The starting design is a 63-residue helical minibinder, and its target is an ArsR family transcriptional regulator from Bacillota. Nothing here comes from experiment: structures and binding effects alike are computed predictions.

Target sequence: MDIRELADVFKVLGDPTRLQILTLLNVRDCCVCELVPLFGISQPAVSKHLARLRTVRLVTETRRGQWVFYSINRERLKEVVAAIDPLPGLSGPLKELANRGPAPMCSAEPATGTPAAGTPTAVIKGEVR

Starting binder: QFSFYELFKESFKLAGAYNGKASLEDFEELFEKALSSGPESVDEYFKKILEKAKPILESFINN

In silico complex, binder last:
């Protein structure tokens, strides 16, 4: 699992309602009609949450007759946990940037050490001759 | 194009969403403080956030 994919999963998980949906699906599979009364939000809102969870494969959809059931995807969750245990940190890339030094064309002098507060640049403020 | 920055941000929001304590401003402040302390400090804060996020994820695996 690459870092971009992992960030997308965490973005979907970063919602209290979607976490609560997963908590309920951890108990048993549910259809949308069962979830709606438990959250006090509209059915389109529940369906949107489920679609986001499905997009990152945190839930799976199974058709049972005319009904569509959602199940928590525990294998995907195991992949996510495994991806964060050996996750390389940012210190390596940041040290690489620091060792290169600042780009000369981007260096600005700390030119004016004093805040020239109230310097009326009459030239700027419509000074006309 | 900072995939680790995005993961850091989303991990912070996940931990906050579970505990009801998260804002983008809080994350930005934490990240700037960590960055000003050096790259190892960024890793330290990142690991602390992951330590809070990991048990949330594991709760969906183990039952």
């Amino acid at each position: 699992m690459d870092i971009r994919e992992l960030a997308d999963v965490f973005k979907v998980l970063g919602d209290p309602t979607r976490l609560q949906i997963l908590t309920l699906l951890n108990v048993r599979d549910c259809c949308v009609c069962e979830l709606v009364p438990l959250f006090g939000i509209s059915q389109p809102a529940v369906s949107k949450h489920l679609a986001r969870l499905r997009t990152v494969r945190l839930v799976t959809e199974t058709r049972r007759g005319q009904w569509v059931f959602y199940s928590i995807n525990r294998e995907r969750l195991k992949e996510v946990v495994a991806a964060i245990d050996p996750l390389p940190g940012l210190s390596g890339p940041l040290k690489e940037l620091a060792n290169r030094g600042p780009a000369p064309m981007c260096s600005a002098e700390p030119a004016t050490g004093t805040p020239a507060a109230g310097t009326p640049t009459a030239v700027i403020k419509g000074e006309v001759r | 194009q900072f995939s680790f920055y995005e993961l850091f941000k989303e991990s912070f929001k996940l931990a906050g969403a579970y505990n009801g304590k998260a804002s983008l401003e809080d994350f930005e402040e934490l990240f700037e403080k960590a960055l000003s302390s050096g790259p190892e400090s960024v890793d330290e804060y990142f690991k602390k956030i992951l330590e809070k996020a990991k048990p949330i994820l594991e709760s969906f695996i183990n039952n």

The binder meets the target with its first and third helices. On helix 1, Leu7, Ser11 and Leu14 gather around target Phe10. Along helix 3, Asp43 hydrogen-bonds to target Leu90 and Ser91, Lys54 forms a salt bridge with target Asp85, and Phe60 rests in a patch that includes target Leu22, Thr23 and Ile72. Throughout, residues belong to the binder unless marked as the target's.

## Mutant 1: Positions 17, 53, 57 and 61

Problem: What happens with asparagine in place of Ala17, lysine in place of Ala53, methionine in place of Leu57 and phenylalanine in place of Ile61?

Solution: The mutant comes out behind the starting design in the prediction and is dropped. Ala17 lies against target Gly14, Asp15 and Pro16, while Leu57 and Ile61 share target Val81. All the replacements are larger or longer, so crowding is plausible, but the mutant cannot be placed reliably enough to tell.

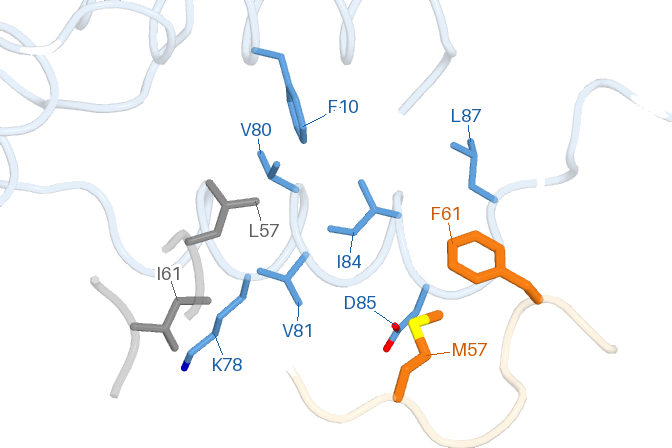
Methionine in place of Leu57 and phenylalanine in place of Ile61, overlaid on the earlier pose near target Phe10, Lys78 and Val81, with old side chains gray, new ones orange and target residues blue. The close-ups each come from a single predicted structure, whose polar contacts are dashed; the text counts only contacts that most of the models share.

## Mutant 2: Position 14

Problem: How does phenylalanine in place of Leu14 fare?

Solution: It is predicted to be advantageous, giving a new running best. Like the leucine, the ring reaches from helix 1 to target Phe10, Leu13 and Leu19, though contact with target Gly14 goes. A broader aromatic side chain probably fills this hydrophobic patch better, enough to outweigh some lost packing at binder Phe60 and Ile61.

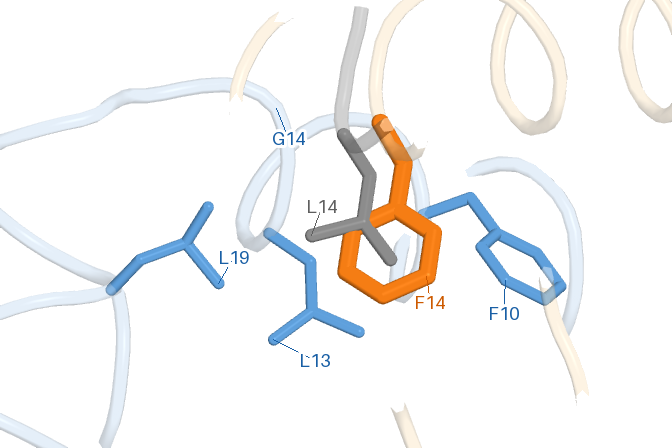
Phenylalanine in place of Leu14, with target Phe10, Leu13, Gly14 and Leu19.

## Mutant 3: Positions 47 and 54

Problem: What about tyrosine in place of Lys47 and leucine in place of Lys54?

Solution: The pair is predicted to be severely damaging and is discarded. On helix 3, Lys47 leans on target Leu87, and Lys54 pairs with target Asp85. Leucine cannot keep that salt bridge, a likely cost, although the mutant's placement is uncertain and the tyrosine may contribute.

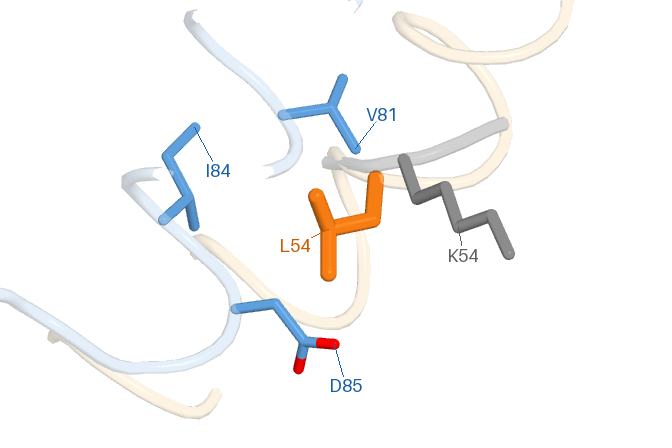
Leucine in place of Lys54, with target Val81, Ile84 and Asp85.

## Mutant 4: Positions 1, 14, 51 and 59

Problem: What follows from leucine in place of Gln1, leucine in place of Phe14, glutamine in place of Glu51 and aspartate in place of Ser59?

Solution: This mutant falls far behind in the prediction, so the running best stands. It gives up the favored ring beside target Phe10 and adds a charge at position 59, whose backbone had bonded to target Asn26. Without a dependable model of the complex, the loss cannot be apportioned.

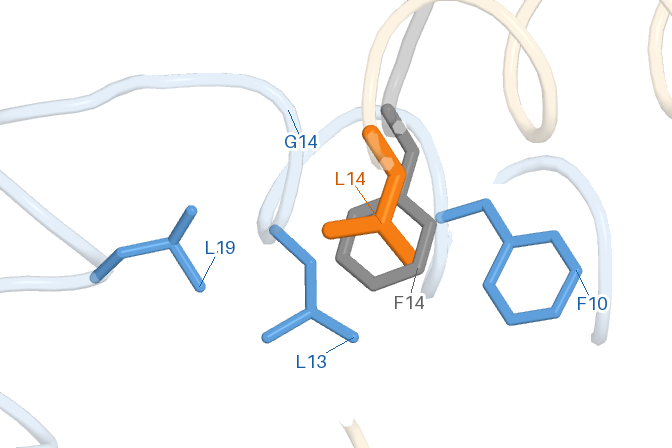
Leucine in place of Phe14, with target Phe10, Leu13 and Leu19.

## Mutant 5: Positions 2, 3 and 43

Problem: How does the design respond to tyrosine in place of Phe2, glutamate in place of Ser3 and tyrosine in place of Asp43?

Solution: It comes out ahead in the prediction, and all three carry forward. The binder shifts, and Glu3 gains a salt bridge with target Arg4. Position 43 trades its hydrogen bond to target Leu90 for packing against target Lys95 and Ala98, while position 2 leaves target Leu97. The charge pair may help, but its effect is not isolated.

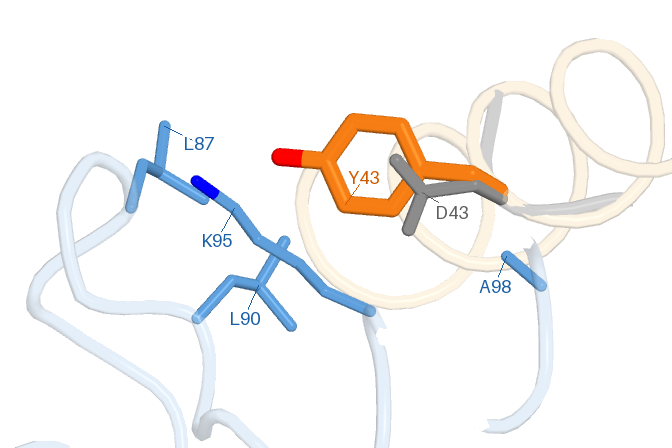
Tyrosine in place of Asp43 near target Leu90, Lys95 and Ala98, with the old binder overlaid on the new pose.

## Mutant 6: Positions 4, 7 and 51

Problem: What comes of leucine in place of Phe4, valine in place of Leu7 and lysine in place of Glu51?

Solution: The combination is predicted to be damaging and is set aside. Val7 falls short of target Phe10 here, and position 4 exchanges target Leu97 for Leu94. Shrinking both neighbors may loosen helix 1 in this setting. Position 51 makes no lasting target contact, though its charge reversal could also matter.

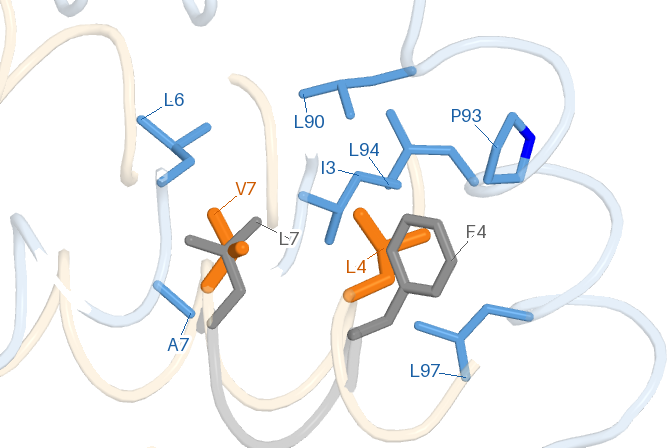
Valine in place of Leu7 and leucine in place of Phe4, with target Ile3, Leu6, Leu94 and Leu97.

## Mutant 7: Positions 6, 10 and 13

Problem: What happens with lysine in place of Glu6, asparagine in place of Glu10 and leucine in place of Lys13?

Solution: The prediction puts this mutant ahead, making it the running best. Asn10 keeps the contacts with target Phe10 and Lys11 and adds a hydrogen bond to the backbone of target Ala7. An amide can donate such a bond where a carboxylate cannot, which may explain the gain. Positions 6 and 13 only graze the target but could share the credit.

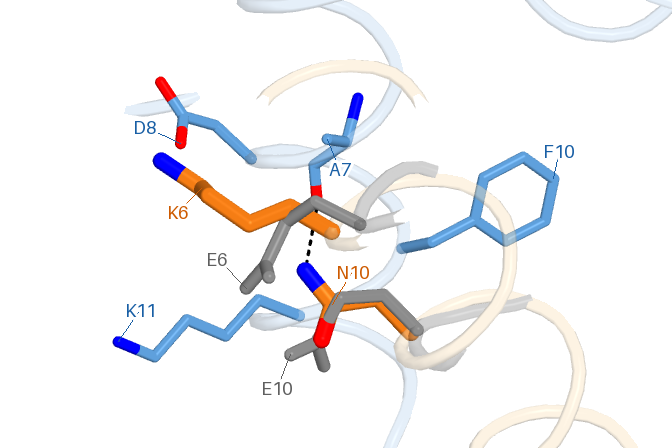
Asparagine in place of Glu10 and lysine in place of Glu6, with target Ala7, Asp8, Phe10 and Lys11.

## Mutant 8: Positions 3, 17, 50 and 60

Problem: What about histidine in place of Glu3, proline in place of Ala17, isoleucine in place of Leu50 and leucine in place of Phe60?

Solution: They are predicted to be highly damaging, and none is kept. No clear binding arrangement emerges. Proline may distort helix 1 beside target Gly14 and Pro16, and leucine may underfill the ring's site among target Leu22, Thr23 and Ile72.

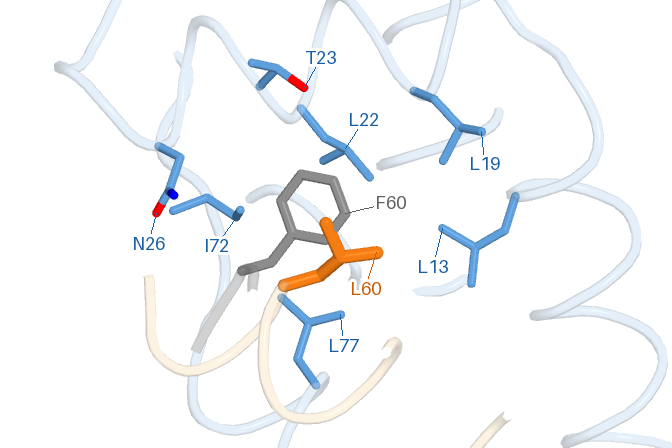
Leucine in place of Phe60, overlaid on the earlier pose near target Leu22, Thr23 and Ile72.

## Mutant 9: Position 36

Problem: What does alanine in place of Ser36 do?

Solution: It is predicted to be tolerated, leaving the running best unchanged. Neither side chain at this helix 2 position holds a contact with the target, so the hydroxyl probably matters little.

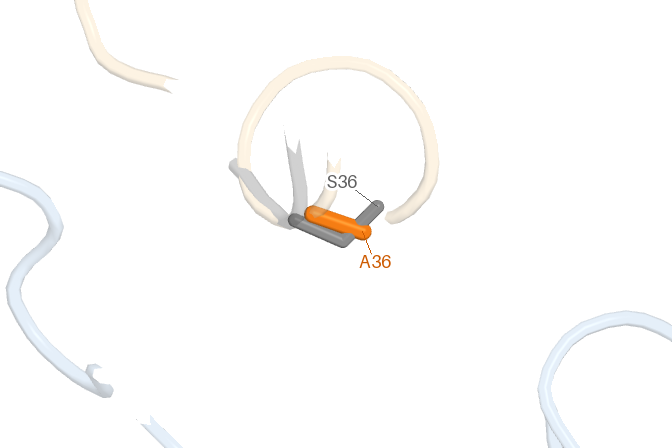
Alanine in place of Ser36, with the old binder overlaid on the new pose and no target residue nearby.

## Mutant 10: Position 4

Problem: How does leucine in place of Phe4 fare alone?

Solution: It comes out about level in the prediction and is not adopted. Where the ring only brushes target Ile3 and Leu90, leucine settles against target Ile3, Pro93 and Leu94. The binder shifts, bringing its Tyr5 and Leu35 into new contacts, yet these yield no predicted advantage.

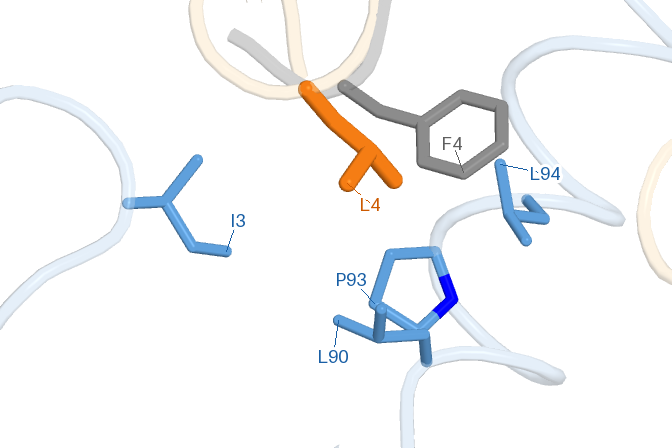
Leucine in place of Phe4 near target Ile3, Pro93 and Leu94, with the old binder overlaid on the new pose.

## Mutant 11: Positions 15 and 43

Problem: What follows from valine in place of Ala15 and aspartate in place of Tyr43?

Solution: The pair is predicted to be advantageous and joins the running best. Local contacts do not explain why: Val15 has no stable target partner, and Asp43 only skims target Leu90, Ser91 and Lys95, whereas tyrosine lay against target Leu94. The benefit may be indirect, since binder Phe4, Lys47 and Leu57 gain contacts with target Ile3, Leu87 and Val80, respectively.

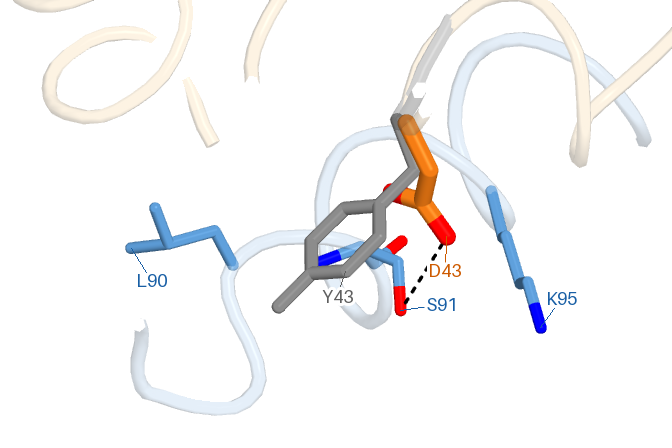
Aspartate in place of Tyr43 near target Leu90, Ser91 and Lys95, with the old binder overlaid on the new pose.

## Mutant 12: Positions 2 and 18

Problem: What comes of arginine in place of Tyr2 and phenylalanine in place of Tyr18?

Solution: The prediction is essentially a tie, and the running best stays. Position 2 remains off the interface. Either ring at position 18 meets target Leu19, suggesting that this contact does not need the hydroxyl.

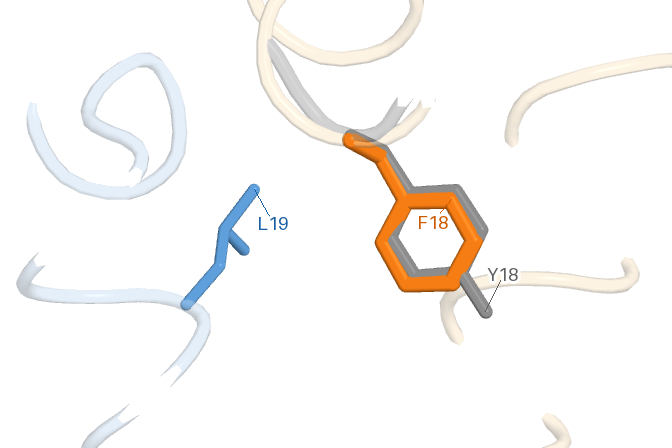
Phenylalanine in place of Tyr18, with target Leu19.

## Mutant 13: Positions 1, 39, 57 and 61

Problem: What happens with arginine in place of Gln1, asparagine in place of Pro39 and tyrosine in place of both Leu57 and Ile61?

Solution: The mutant comes out far behind in the prediction and is dropped. Leu57 fits against target Phe10, Val80 and Val81, and Ile61 against target Leu77 and Lys78. Bulky rings with polar tips may suit these sites poorly, though there is no trustworthy structure to confirm it.

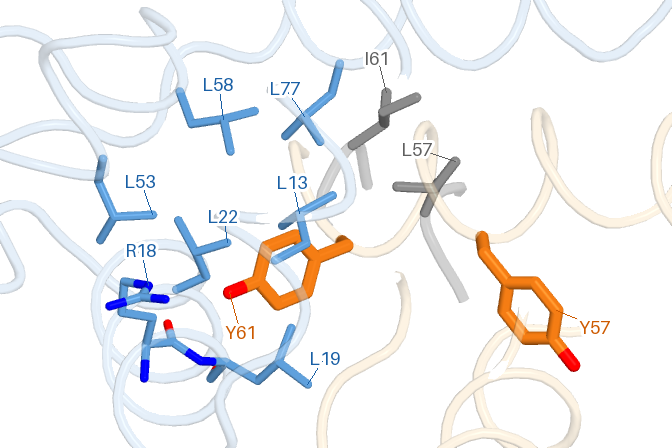
Tyrosine in place of Leu57 and Ile61, overlaid on the earlier pose with target Leu13, Leu19, Leu22 and Leu77.

## Mutant 14: Positions 7, 14 and 60

Problem: What about isoleucine in place of Leu7, valine in place of Phe14 and proline in place of Phe60?

Solution: Heavy damage is predicted, and the running best holds. The mutant loses the ring beside target Phe10 and Leu13 as well as the one beside target Leu22 and Ile72, and its position on the target is unresolved. Lost hydrophobic packing is a likely cause, and proline may also disturb the end of helix 3.

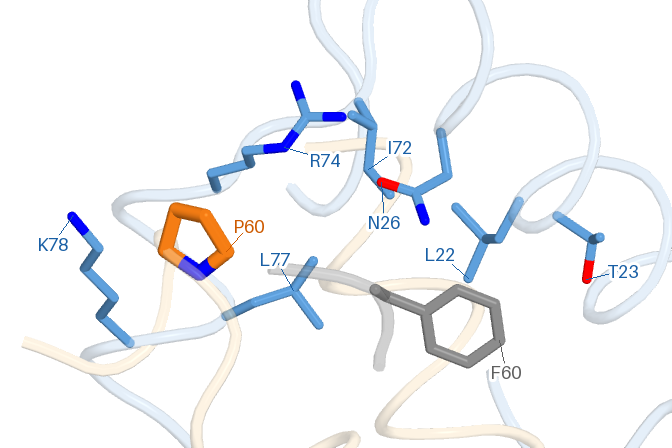
Proline in place of Phe60, overlaid on the earlier pose near target Leu22, Thr23, Ile72 and Leu77.

## Mutant 15: Position 7

Problem: What does valine in place of Leu7 do alone?

Solution: It is predicted to be tolerated but is not carried forward. The binder shifts, and valine reaches target Ile3, Leu6, Ala7 and Phe10 just as leucine does. That movement may compensate for the shorter side chain.

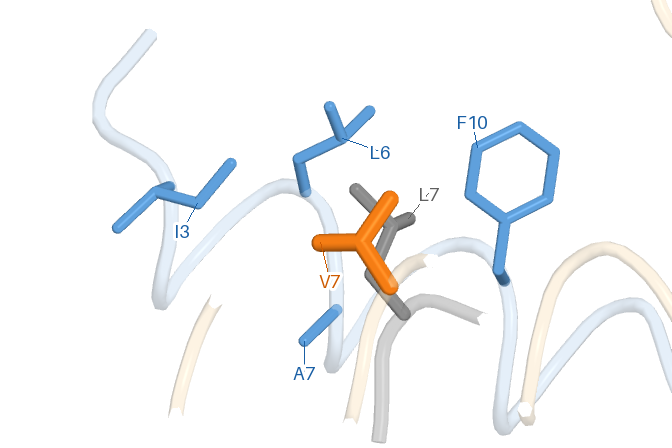
Valine in place of Leu7, with target Ile3, Leu6, Ala7 and Phe10.

## Mutant 16: Positions 7 and 54

Problem: How do isoleucine in place of Leu7 and aspartate in place of Lys54 fare?

Solution: They land far behind in the prediction and are discarded. Aspartate puts a negative charge where lysine had paired with target Asp85, so repulsion is the natural suspect. Isoleucine beside target Phe10 seems milder, given the result with valine, but with no reliable complex to inspect it cannot be cleared.

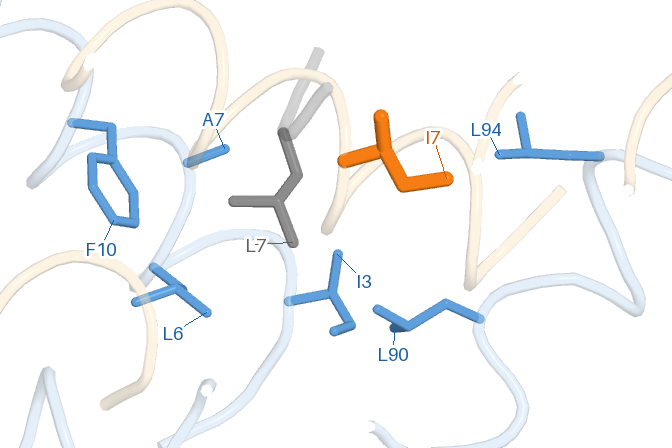
Isoleucine in place of Leu7, overlaid on the earlier pose near target Ile3, Leu6, Ala7 and Phe10.

## Mutant 17: Positions 4, 11, 36 and 45

Problem: What follows from leucine in place of Phe4, alanine in place of both Ser11 and Ser36, and glutamate in place of Tyr45?

Solution: This mutant comes out ahead in the prediction and becomes the running best. Leu4 keeps target Ile3 and Leu90 while trading target Pro93 and Leu94 for Pro88. As the binder shifts, its Leu7, Phe8 and Leu35 gain target Leu87, Leu90 and Leu94, respectively, although Glu3 loses its salt bridge. Alanine favors helices and may suit target Phe10 better than Ser11 does. Positions 36 and 45 stay off the interface, and no single mutation can claim the gain.

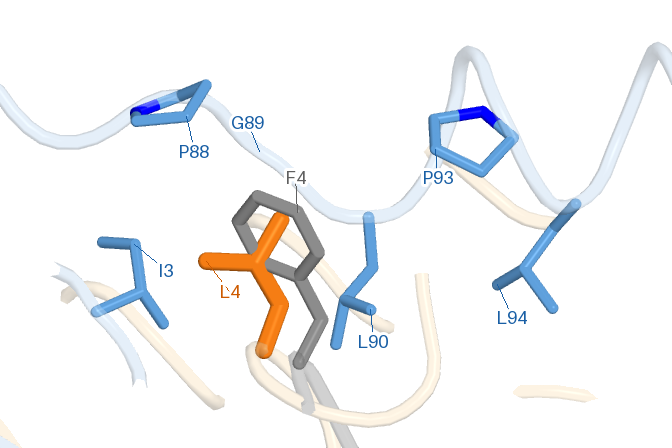
Leucine in place of Phe4, with target Ile3, Pro88, Leu90 and Pro93.

## Mutant 18: Positions 7 and 44

Problem: What comes of valine in place of Leu7 and lysine in place of Glu44?

Solution: The pair is predicted to be neutral, so the running best remains. Valine lets go of target Ile3 and Leu87 but retains target Leu6, Ala7 and Phe10, which appears sufficient. Position 44 has no lasting target contact with either charge.

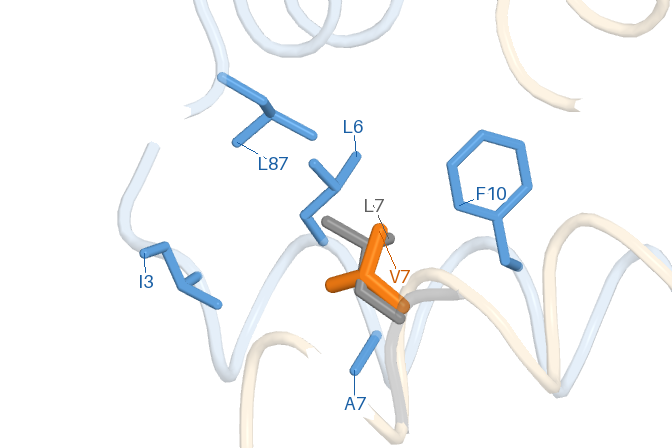
Valine in place of Leu7, with target Ile3, Leu6, Phe10 and Leu87.

## Mutant 19: Positions 1, 7, 14 and 54

Problem: What happens with asparagine in place of Gln1, arginine in place of Leu7, leucine in place of Phe14 and glutamate in place of Lys54?

Solution: The set is predicted to be severely damaging and is dropped. Its binding geometry is uncertain, but several causes are plausible. Arginine brings charge to the hydrophobic site by target Leu6 and Phe10, position 14 loses its ring, and glutamate could repel target Asp85.

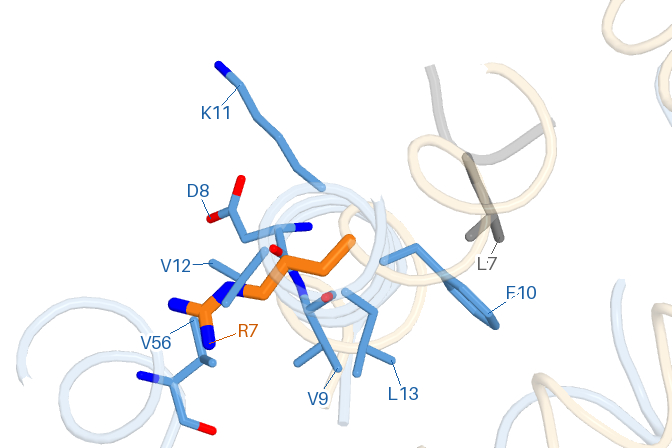
Arginine in place of Leu7, overlaid on the earlier pose near target Asp8, Val9, Phe10 and Lys11.

## What this target wants

The best design overall is mutant 17, which comes out far ahead of the start in the prediction and has a confidently modelled interface.

Final binder: QYELYKLFKNAFLFVGAYNGKASLEDFEELFEKALASGPESVDEEFKKILEKAKPILESFINN

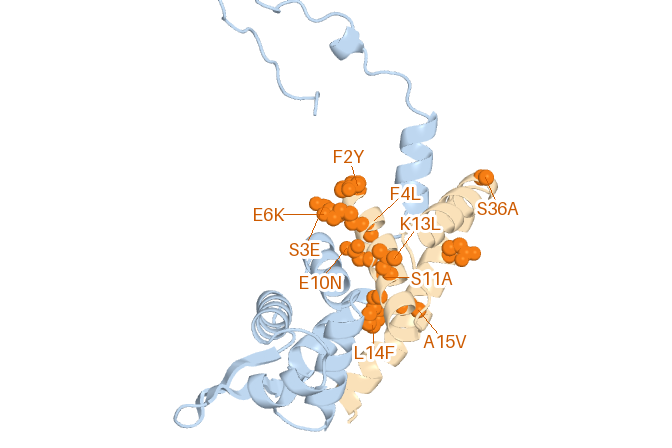
The final complex, with the target pale blue, the binder pale orange and side chains that differ from the start as orange spheres.

On helix 1, the predictions favor hydrophobic side chains around target Phe10. Phenylalanine at binder position 14 has the clearest support, as the only mutation to come out ahead alone. Position 7 takes leucine or valine, position 4 leucine or phenylalanine, and position 18 tyrosine or phenylalanine. Asn10, bonded to the target backbone, and the small Ala11 are favored too, though only as parts of combinations.

On helix 3, they favor keeping aliphatic Leu50, Leu57 and Ile61 along the target's stretch from Leu77 to Leu87, an aromatic Phe60 against target Leu22 and Ile72, and a positive Lys54 opposite target Asp85. Asp43 supplies hydrogen bonds to target Leu90 and Ser91 in the final model.

The predictions argue against replacing Lys54, Phe14 or Phe60: every mutant that does so falls far behind, although each carries other mutations too. With the same caveat, they disfavor arginine at position 7, proline at 17 or 60, and aromatic rings at 57 and 61.